Researcher: This acyl carrier protein from Actinomycetes offers a helical surface where nonpolar side chains lie among acidic and amide groups. A nanobody has to cover the former while leaving the latter with water or hydrogen-bond partners.

The target sequence is: MPDLPSELTSILTANFDVPDAEISPGRSLNDLGIDSVATVELADLLQQQYRITIDDEELSTNNTVEQLIGLVAAKTDGT

The starting nanobody is: QVKLQQSGGGLVQPGGSLRLSCAASESISSITVMGWYRQAPGNQRELVATISSGGNTGYADSVKGRFTISRDNAKNTVYLQMNNLEPGDTAVYYCNLLDFSPSFSYSAYWGQGTQVTVSS

Numbering runs sequentially along each chain, with no antibody scheme, and all mutations are in the binder.

Modeller: The structures and binding effects are computed estimates, which only experiments could confirm. We compare each variant with the incumbent, the best design so far.

Researcher: What does N56A do in CDR2?

Modeller: It is expected to hurt. Asparagine hydrogen-bonds to target Q67 and the backbone of target N62. Alanine keeps only the backbone-mediated bond to Q67, so the missing amide probably explains the loss.

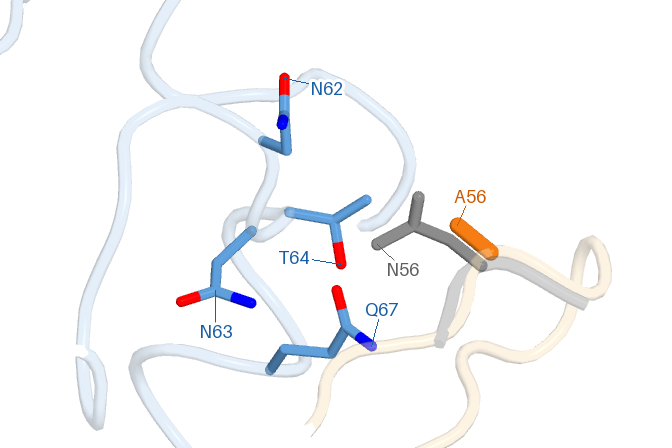
N56A beside target N62, N63, T64 and Q67, with the old side chain gray, the new one orange and target residues blue. In every panel, a dashed line is a polar contact in that particular model; only those that persist from model to model count as bonds in the text.

Researcher: What about T32N in CDR1, with S53N and G54E in CDR2?

Modeller: The modelled interface deteriorates. Position 32 still just grazes target E66, but N53 loses serine's hydrogen bonds to it, and E54 brings a like charge close. Binder S52 and N56 also lose contacts, despite gains at I31 and T50. Disturbing the surroundings of E66 is a plausible cause.

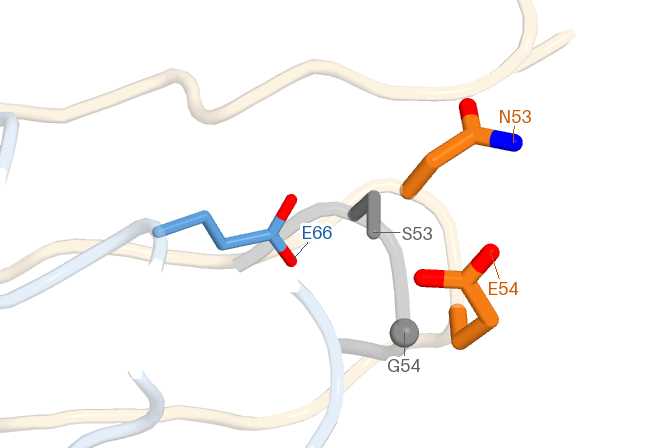
S53N and G54E beside target E66.

Researcher: And I31N, N56S and Y106I?

Modeller: That is a large predicted loss. In CDR3, Y106 covers target L4, P5, I69 and A73, whereas isoleucine reaches only P5 and I69. Serine at 56 loses the amide's hydrogen bonds, and N31 gives up a faint touch on target E66. Both nonpolar coverage and polar bonding shrink, so either could be responsible.

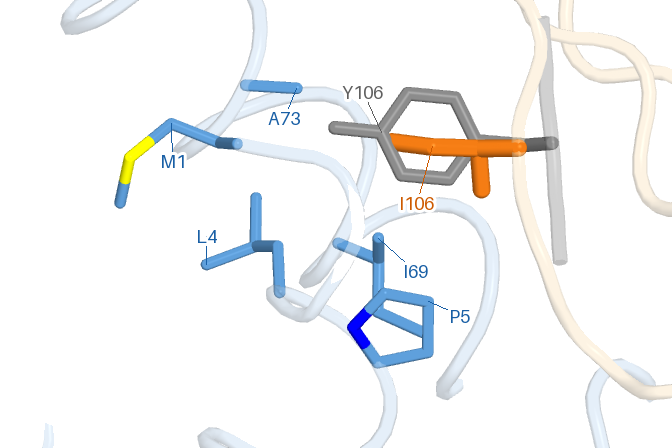
Y106I with target M1, L4, P5, I69 and A73.

Researcher: How do I31Y, V33F and G58K fare?

Modeller: They are strongly disfavored by the calculation. The new CDR1 aromatics reach the same target residues as before. K58, unlike glycine, lies against target E58 and Q67 and bonds to the E57 backbone, but framework L47 loses its packing on target E58 and L71. The added bulk may disturb the fit, though the contacts only partly explain so large a loss.

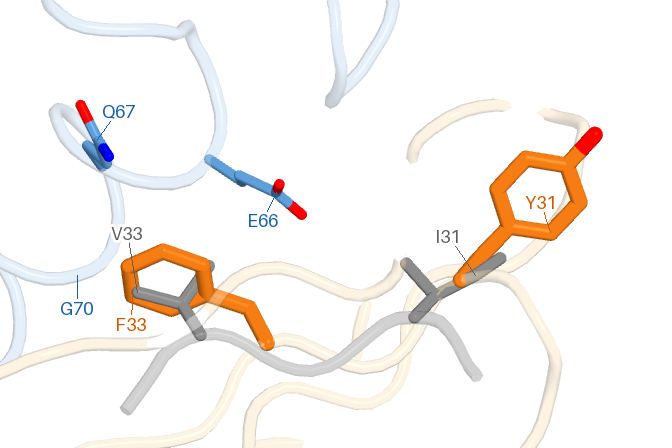
V33F and I31Y with target E66, Q67 and G70.

Researcher: What happens with T32N, S52T and T57I?

Modeller: This is a predicted gain, and the variant becomes the incumbent. Threonine's extra methyl suits packing against long polar side chains, and position 52 now meets target E66 as well as Q67. N32 and I57 are marginal contacts. Binder T50 gains a hydrogen bond to Q67 and I31 meets target P25, while V33, L47 and S53 each give up some contact. No single mutation can take the credit.

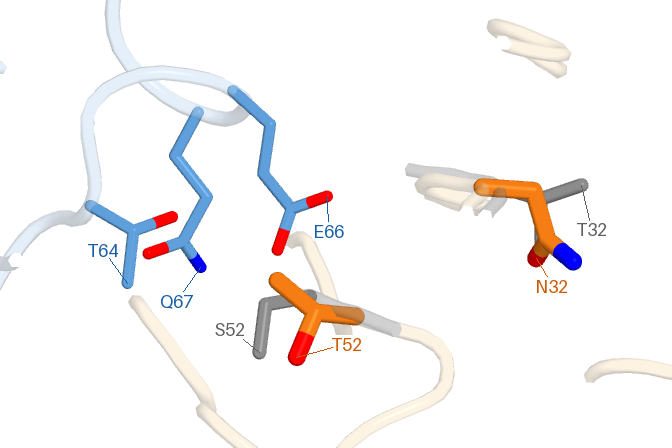
S52T and T32N with target T64, E66 and Q67.

Researcher: From there, what about T50D and Y106T?

Modeller: They are expected to hurt badly, and the complex has no reliable placement, so only the old contacts can guide us. T50 bonds to target Q67, and aspartate would add negative charge near an acidic surface. Threonine at 106 is probably too small to span the tyrosine's nonpolar patch.

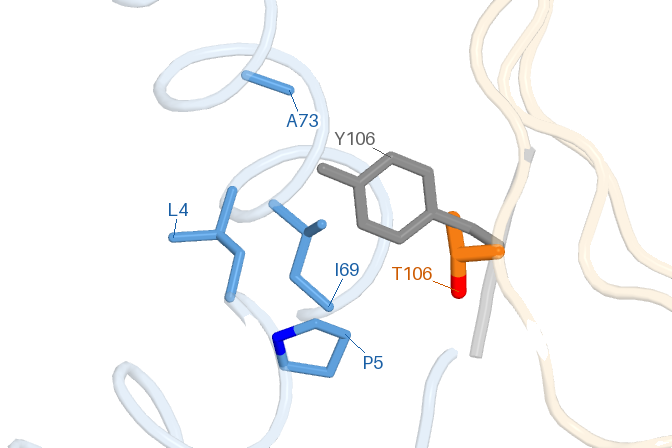
Y106T overlaid on the incumbent's pose, with target L4, P5, I69 and A73.

Researcher: Suppose we take V33I, F104G and Y106F.

Modeller: The modelled interface deteriorates sharply, leaving the binding geometry uncertain. Glycine removes the CDR3 ring that rests on target P5, P25 and I69, and may loosen the loop. Enlarging V33 beside target E66 and removing the Y106 hydroxyl are subtler changes, but neither can be judged separately.

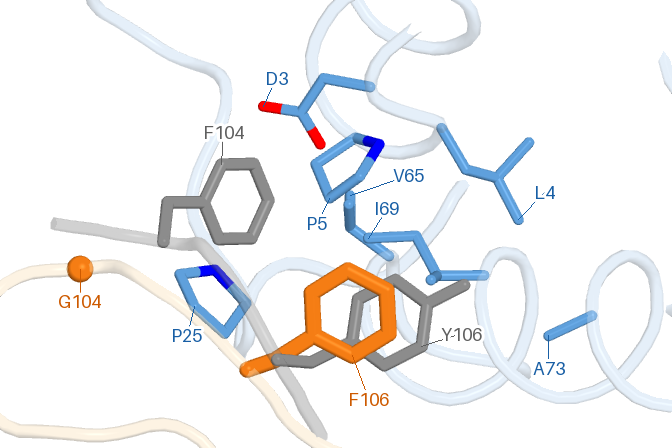
Y106F and F104G overlaid on the incumbent's pose, with target D3, L4, P5, P25, V65, I69 and A73.

Researcher: What does A108L do in CDR3?

Modeller: It is expected to help, and it is carried forward. Alanine makes no lasting contact, while leucine reaches target A73 and D77. That extra coverage at the end of the helix apparently outweighs a lost hydrogen bond from framework Y37 to the target G70 backbone.

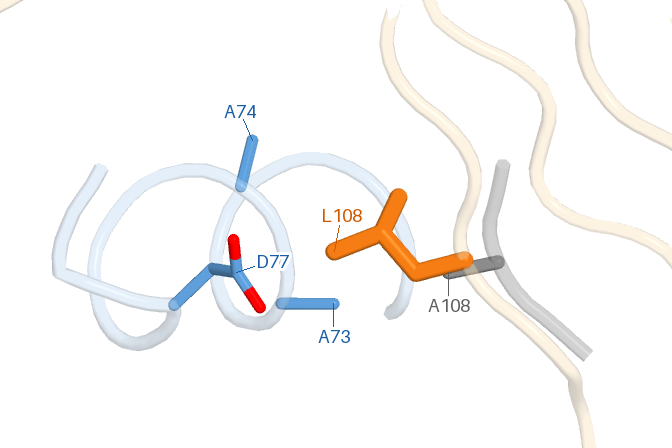
A108L with target A73, A74 and D77.

Researcher: How about I31K, T52Y and Y106I?

Modeller: The calculation strongly disfavors them and finds no dependable pose. Lysine puts a charge where I31 meets target P25, tyrosine may crowd the place T52 occupies against target E66 and Q67, and position 106 loses its ring. These explanations are inferred from the incumbent alone.

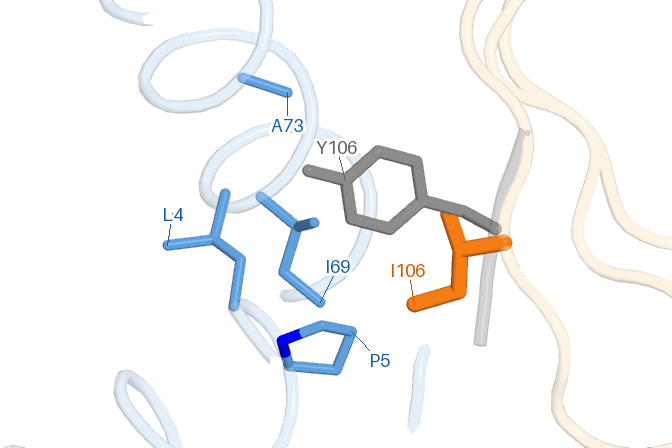
Y106I overlaid on the incumbent's pose, with target L4, P5, I69 and A73.

Researcher: And G58V in CDR2 with S107T in CDR3?

Modeller: The modelled interface improves, making this the new incumbent. Glycine only brushes target N63 and Q67, whereas valine sits against N63. Binder N56 gains hydrogen bonds to target Q67 and the N62 backbone, and V33 regains Q67. Position 107 stays clear of the target, which makes valine the likelier contributor, although it is not tested alone.

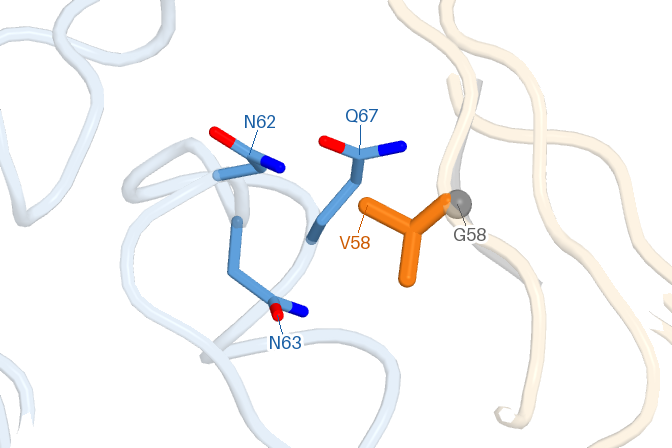
G58V with target N62, N63 and Q67.

Researcher: What comes of L98Y in CDR3?

Modeller: A large predicted loss follows, with no trustworthy arrangement of the complex. Leucine lies over target I69 and G70, where the lack of a glycine side chain lets it approach the helix closely. A longer, rigid tyrosine probably cannot fit that space.

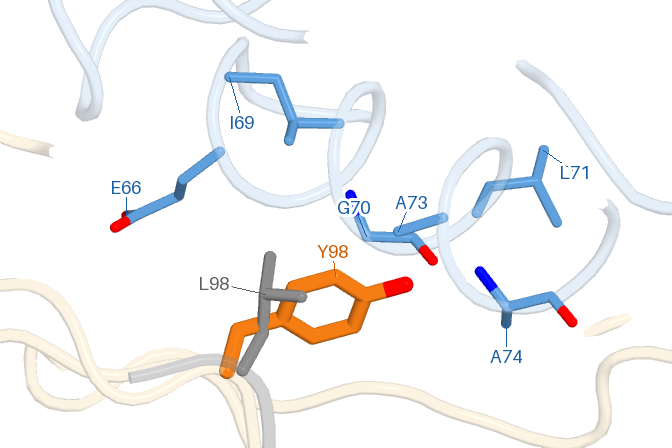
L98Y overlaid on the incumbent's pose, with target E66, I69, G70, L71, A73 and A74.

Researcher: What about N32H?

Modeller: The prediction is essentially unchanged, so the incumbent stays. Both side chains only skim target E66. Framework R45 picks up a hydrogen bond to the target A74 backbone, without evident benefit.

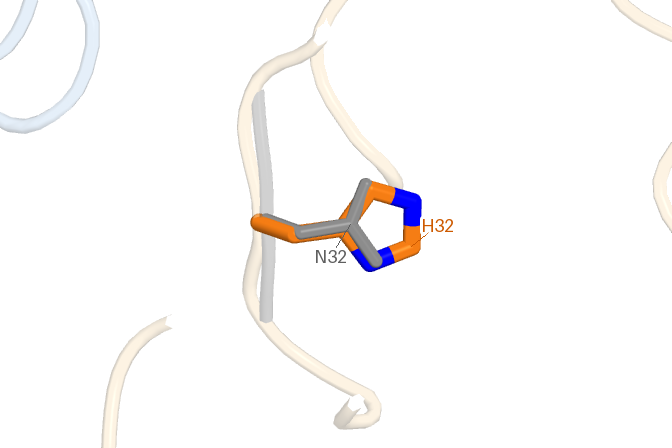
N32H, with no target residue near enough to be drawn.

Researcher: How do T50R, N96D and L108Y do together?

Modeller: They are expected to hurt considerably, and the pose becomes uncertain. Arginine complements the target's overall charge, but may be too long to replace T50 at target Q67. D96 adds an acid where asparagine grazes target A74, and tyrosine enlarges the side chain against target A73 and D77. Any of these could contribute.

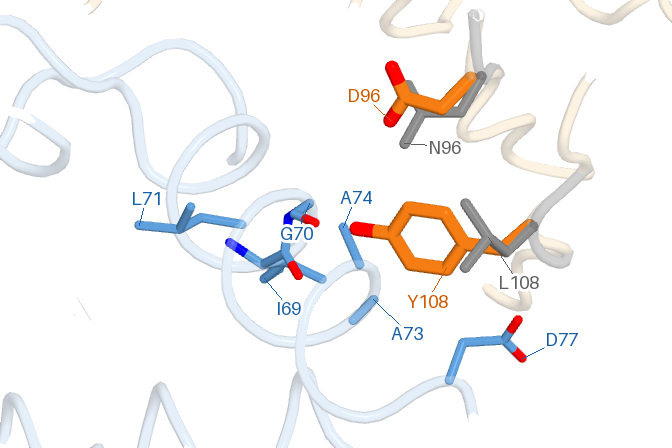
L108Y and N96D overlaid on the incumbent's pose, with target I69, G70, L71, A73, A74 and D77.

Researcher: And N32S?

Modeller: The calculation is indifferent, and N32 is retained. Serine has the same glancing contact with target E66. Since asparagine, histidine and serine behave alike, this position seems to contribute little directly.

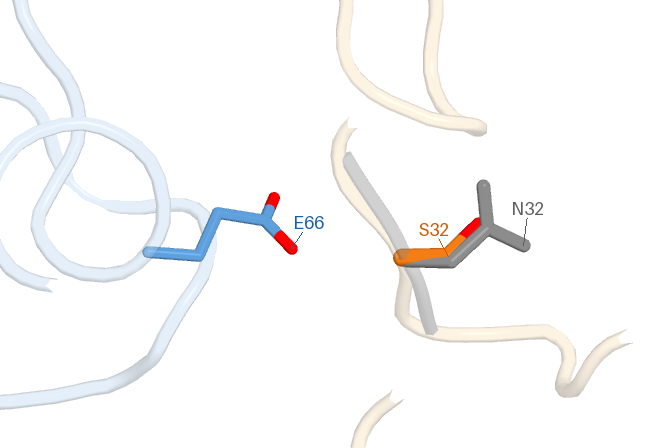
N32S beside target E66.

Researcher: What does L108Y do alone?

Modeller: It is strongly disfavored by the calculation. Tyrosine keeps leucine's contact with target A73 but loses D77, and framework W110 also loses its hydrogen bond to D77. The site seems to reward more reach than alanine offers, while this ring may disrupt the neighboring contacts.

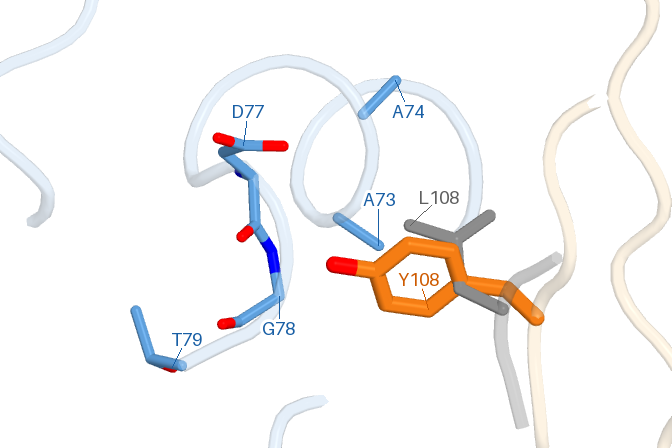
L108Y with target A73, A74, D77, G78 and T79.

Researcher: What about N56R, F104L and Y106W?

Modeller: The modelled interface deteriorates markedly. Arginine keeps most of asparagine's contacts but loses a hydrogen bond to target Q67. L104 merely brushes target P5 and P25, and both it and W106 lose target I69. Binder V33 and L98 lose some packing too. This suggests that shape matters here as well as hydrophobicity.

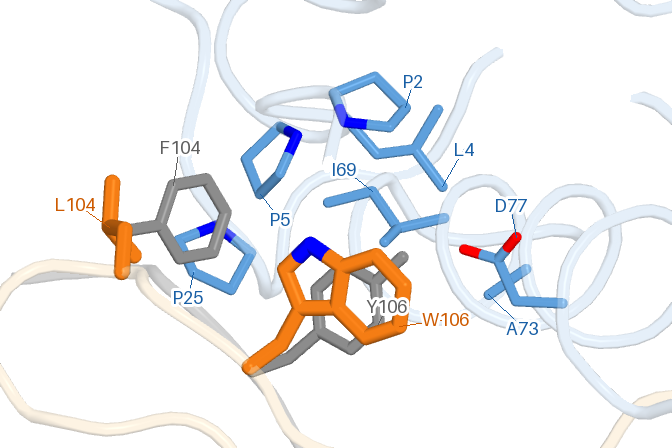
Y106W and F104L with target P2, L4, P5, P25, I69, A73 and D77.

Researcher: And V33S, L98T and Y106K?

Modeller: The predicted loss is severe, and no pose is convincing. V33 rests on target E66 and Q67, L98 on I69 and G70, and Y106 on the patch around P5. Smaller polar side chains and a charged lysine would probably cover these surfaces poorly and cost more to remove from water.

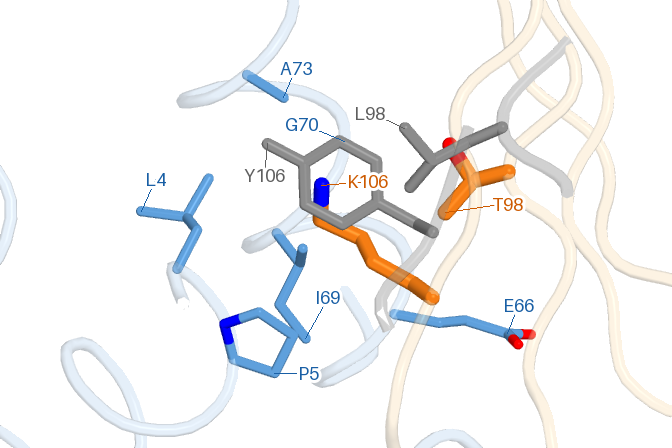
Y106K and L98T overlaid on the incumbent's pose, with target L4, P5, E66, I69, G70 and A73.

Researcher: What do I28L in CDR1 and D99L in CDR3 do?

Modeller: They make no appreciable predicted difference, and the incumbent stands. Neither position holds a steady target contact before or after, which may be why even removing an acid brings no benefit.

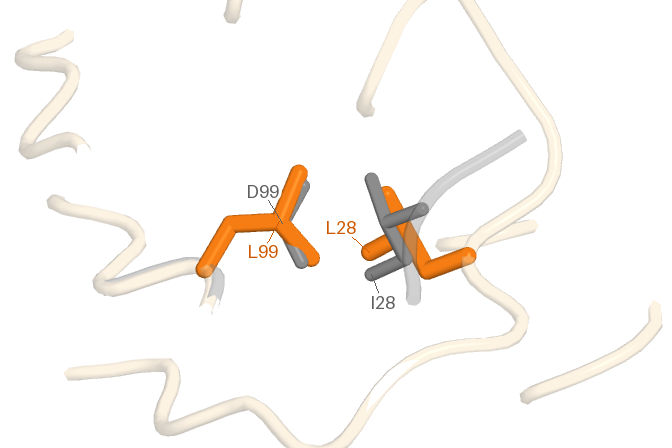
I28L and D99L, with no target residue near enough to be drawn.

Researcher: Which design comes out best overall?

Modeller: The one carrying T32N, S52T, T57I, G58V, S107T and A108L. It has a confidently modelled interface and is predicted to be far better than the start.

Its sequence is: QVKLQQSGGGLVQPGGSLRLSCAASESISSINVMGWYRQAPGNQRELVATITSGGNIVYADSVKGRFTISRDNAKNTVYLQMNNLEPGDTAVYYCNLLDFSPSFSYTLYWGQGTQVTVSS

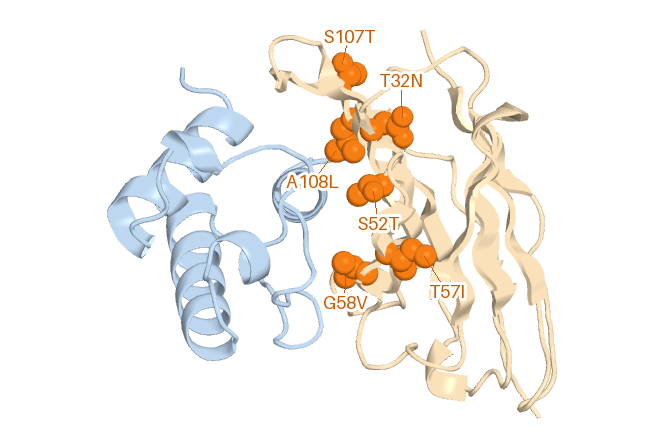
The final complex, with the target pale blue, the binder pale orange and side chains that differ from the start as orange spheres.

Researcher: So what does this target want from a binder?

Modeller: The predictions favor a fitted nonpolar CDR3. Binder F104 and Y106 cover the patch around target P5 and I69, although neither is mutated alone. F100 also meets I69, and leucines suit position 98 over target G70 and position 108 against A73 and D77. Framework Y37 and W110 flank target A74, with W110 bonding to D77.

Along the polar stretch from target N62 to Q67, the predictions favor an amide at binder 56 and compact side chains such as V33, T50, T52 and V58. They argue against tyrosine at 98 or 108, and against removing the N56 amide. With less certainty, because the mutations come in groups, they also discourage losing the rings at 104 and 106, crowding CDR2 and adding acids near target E66 and Q67.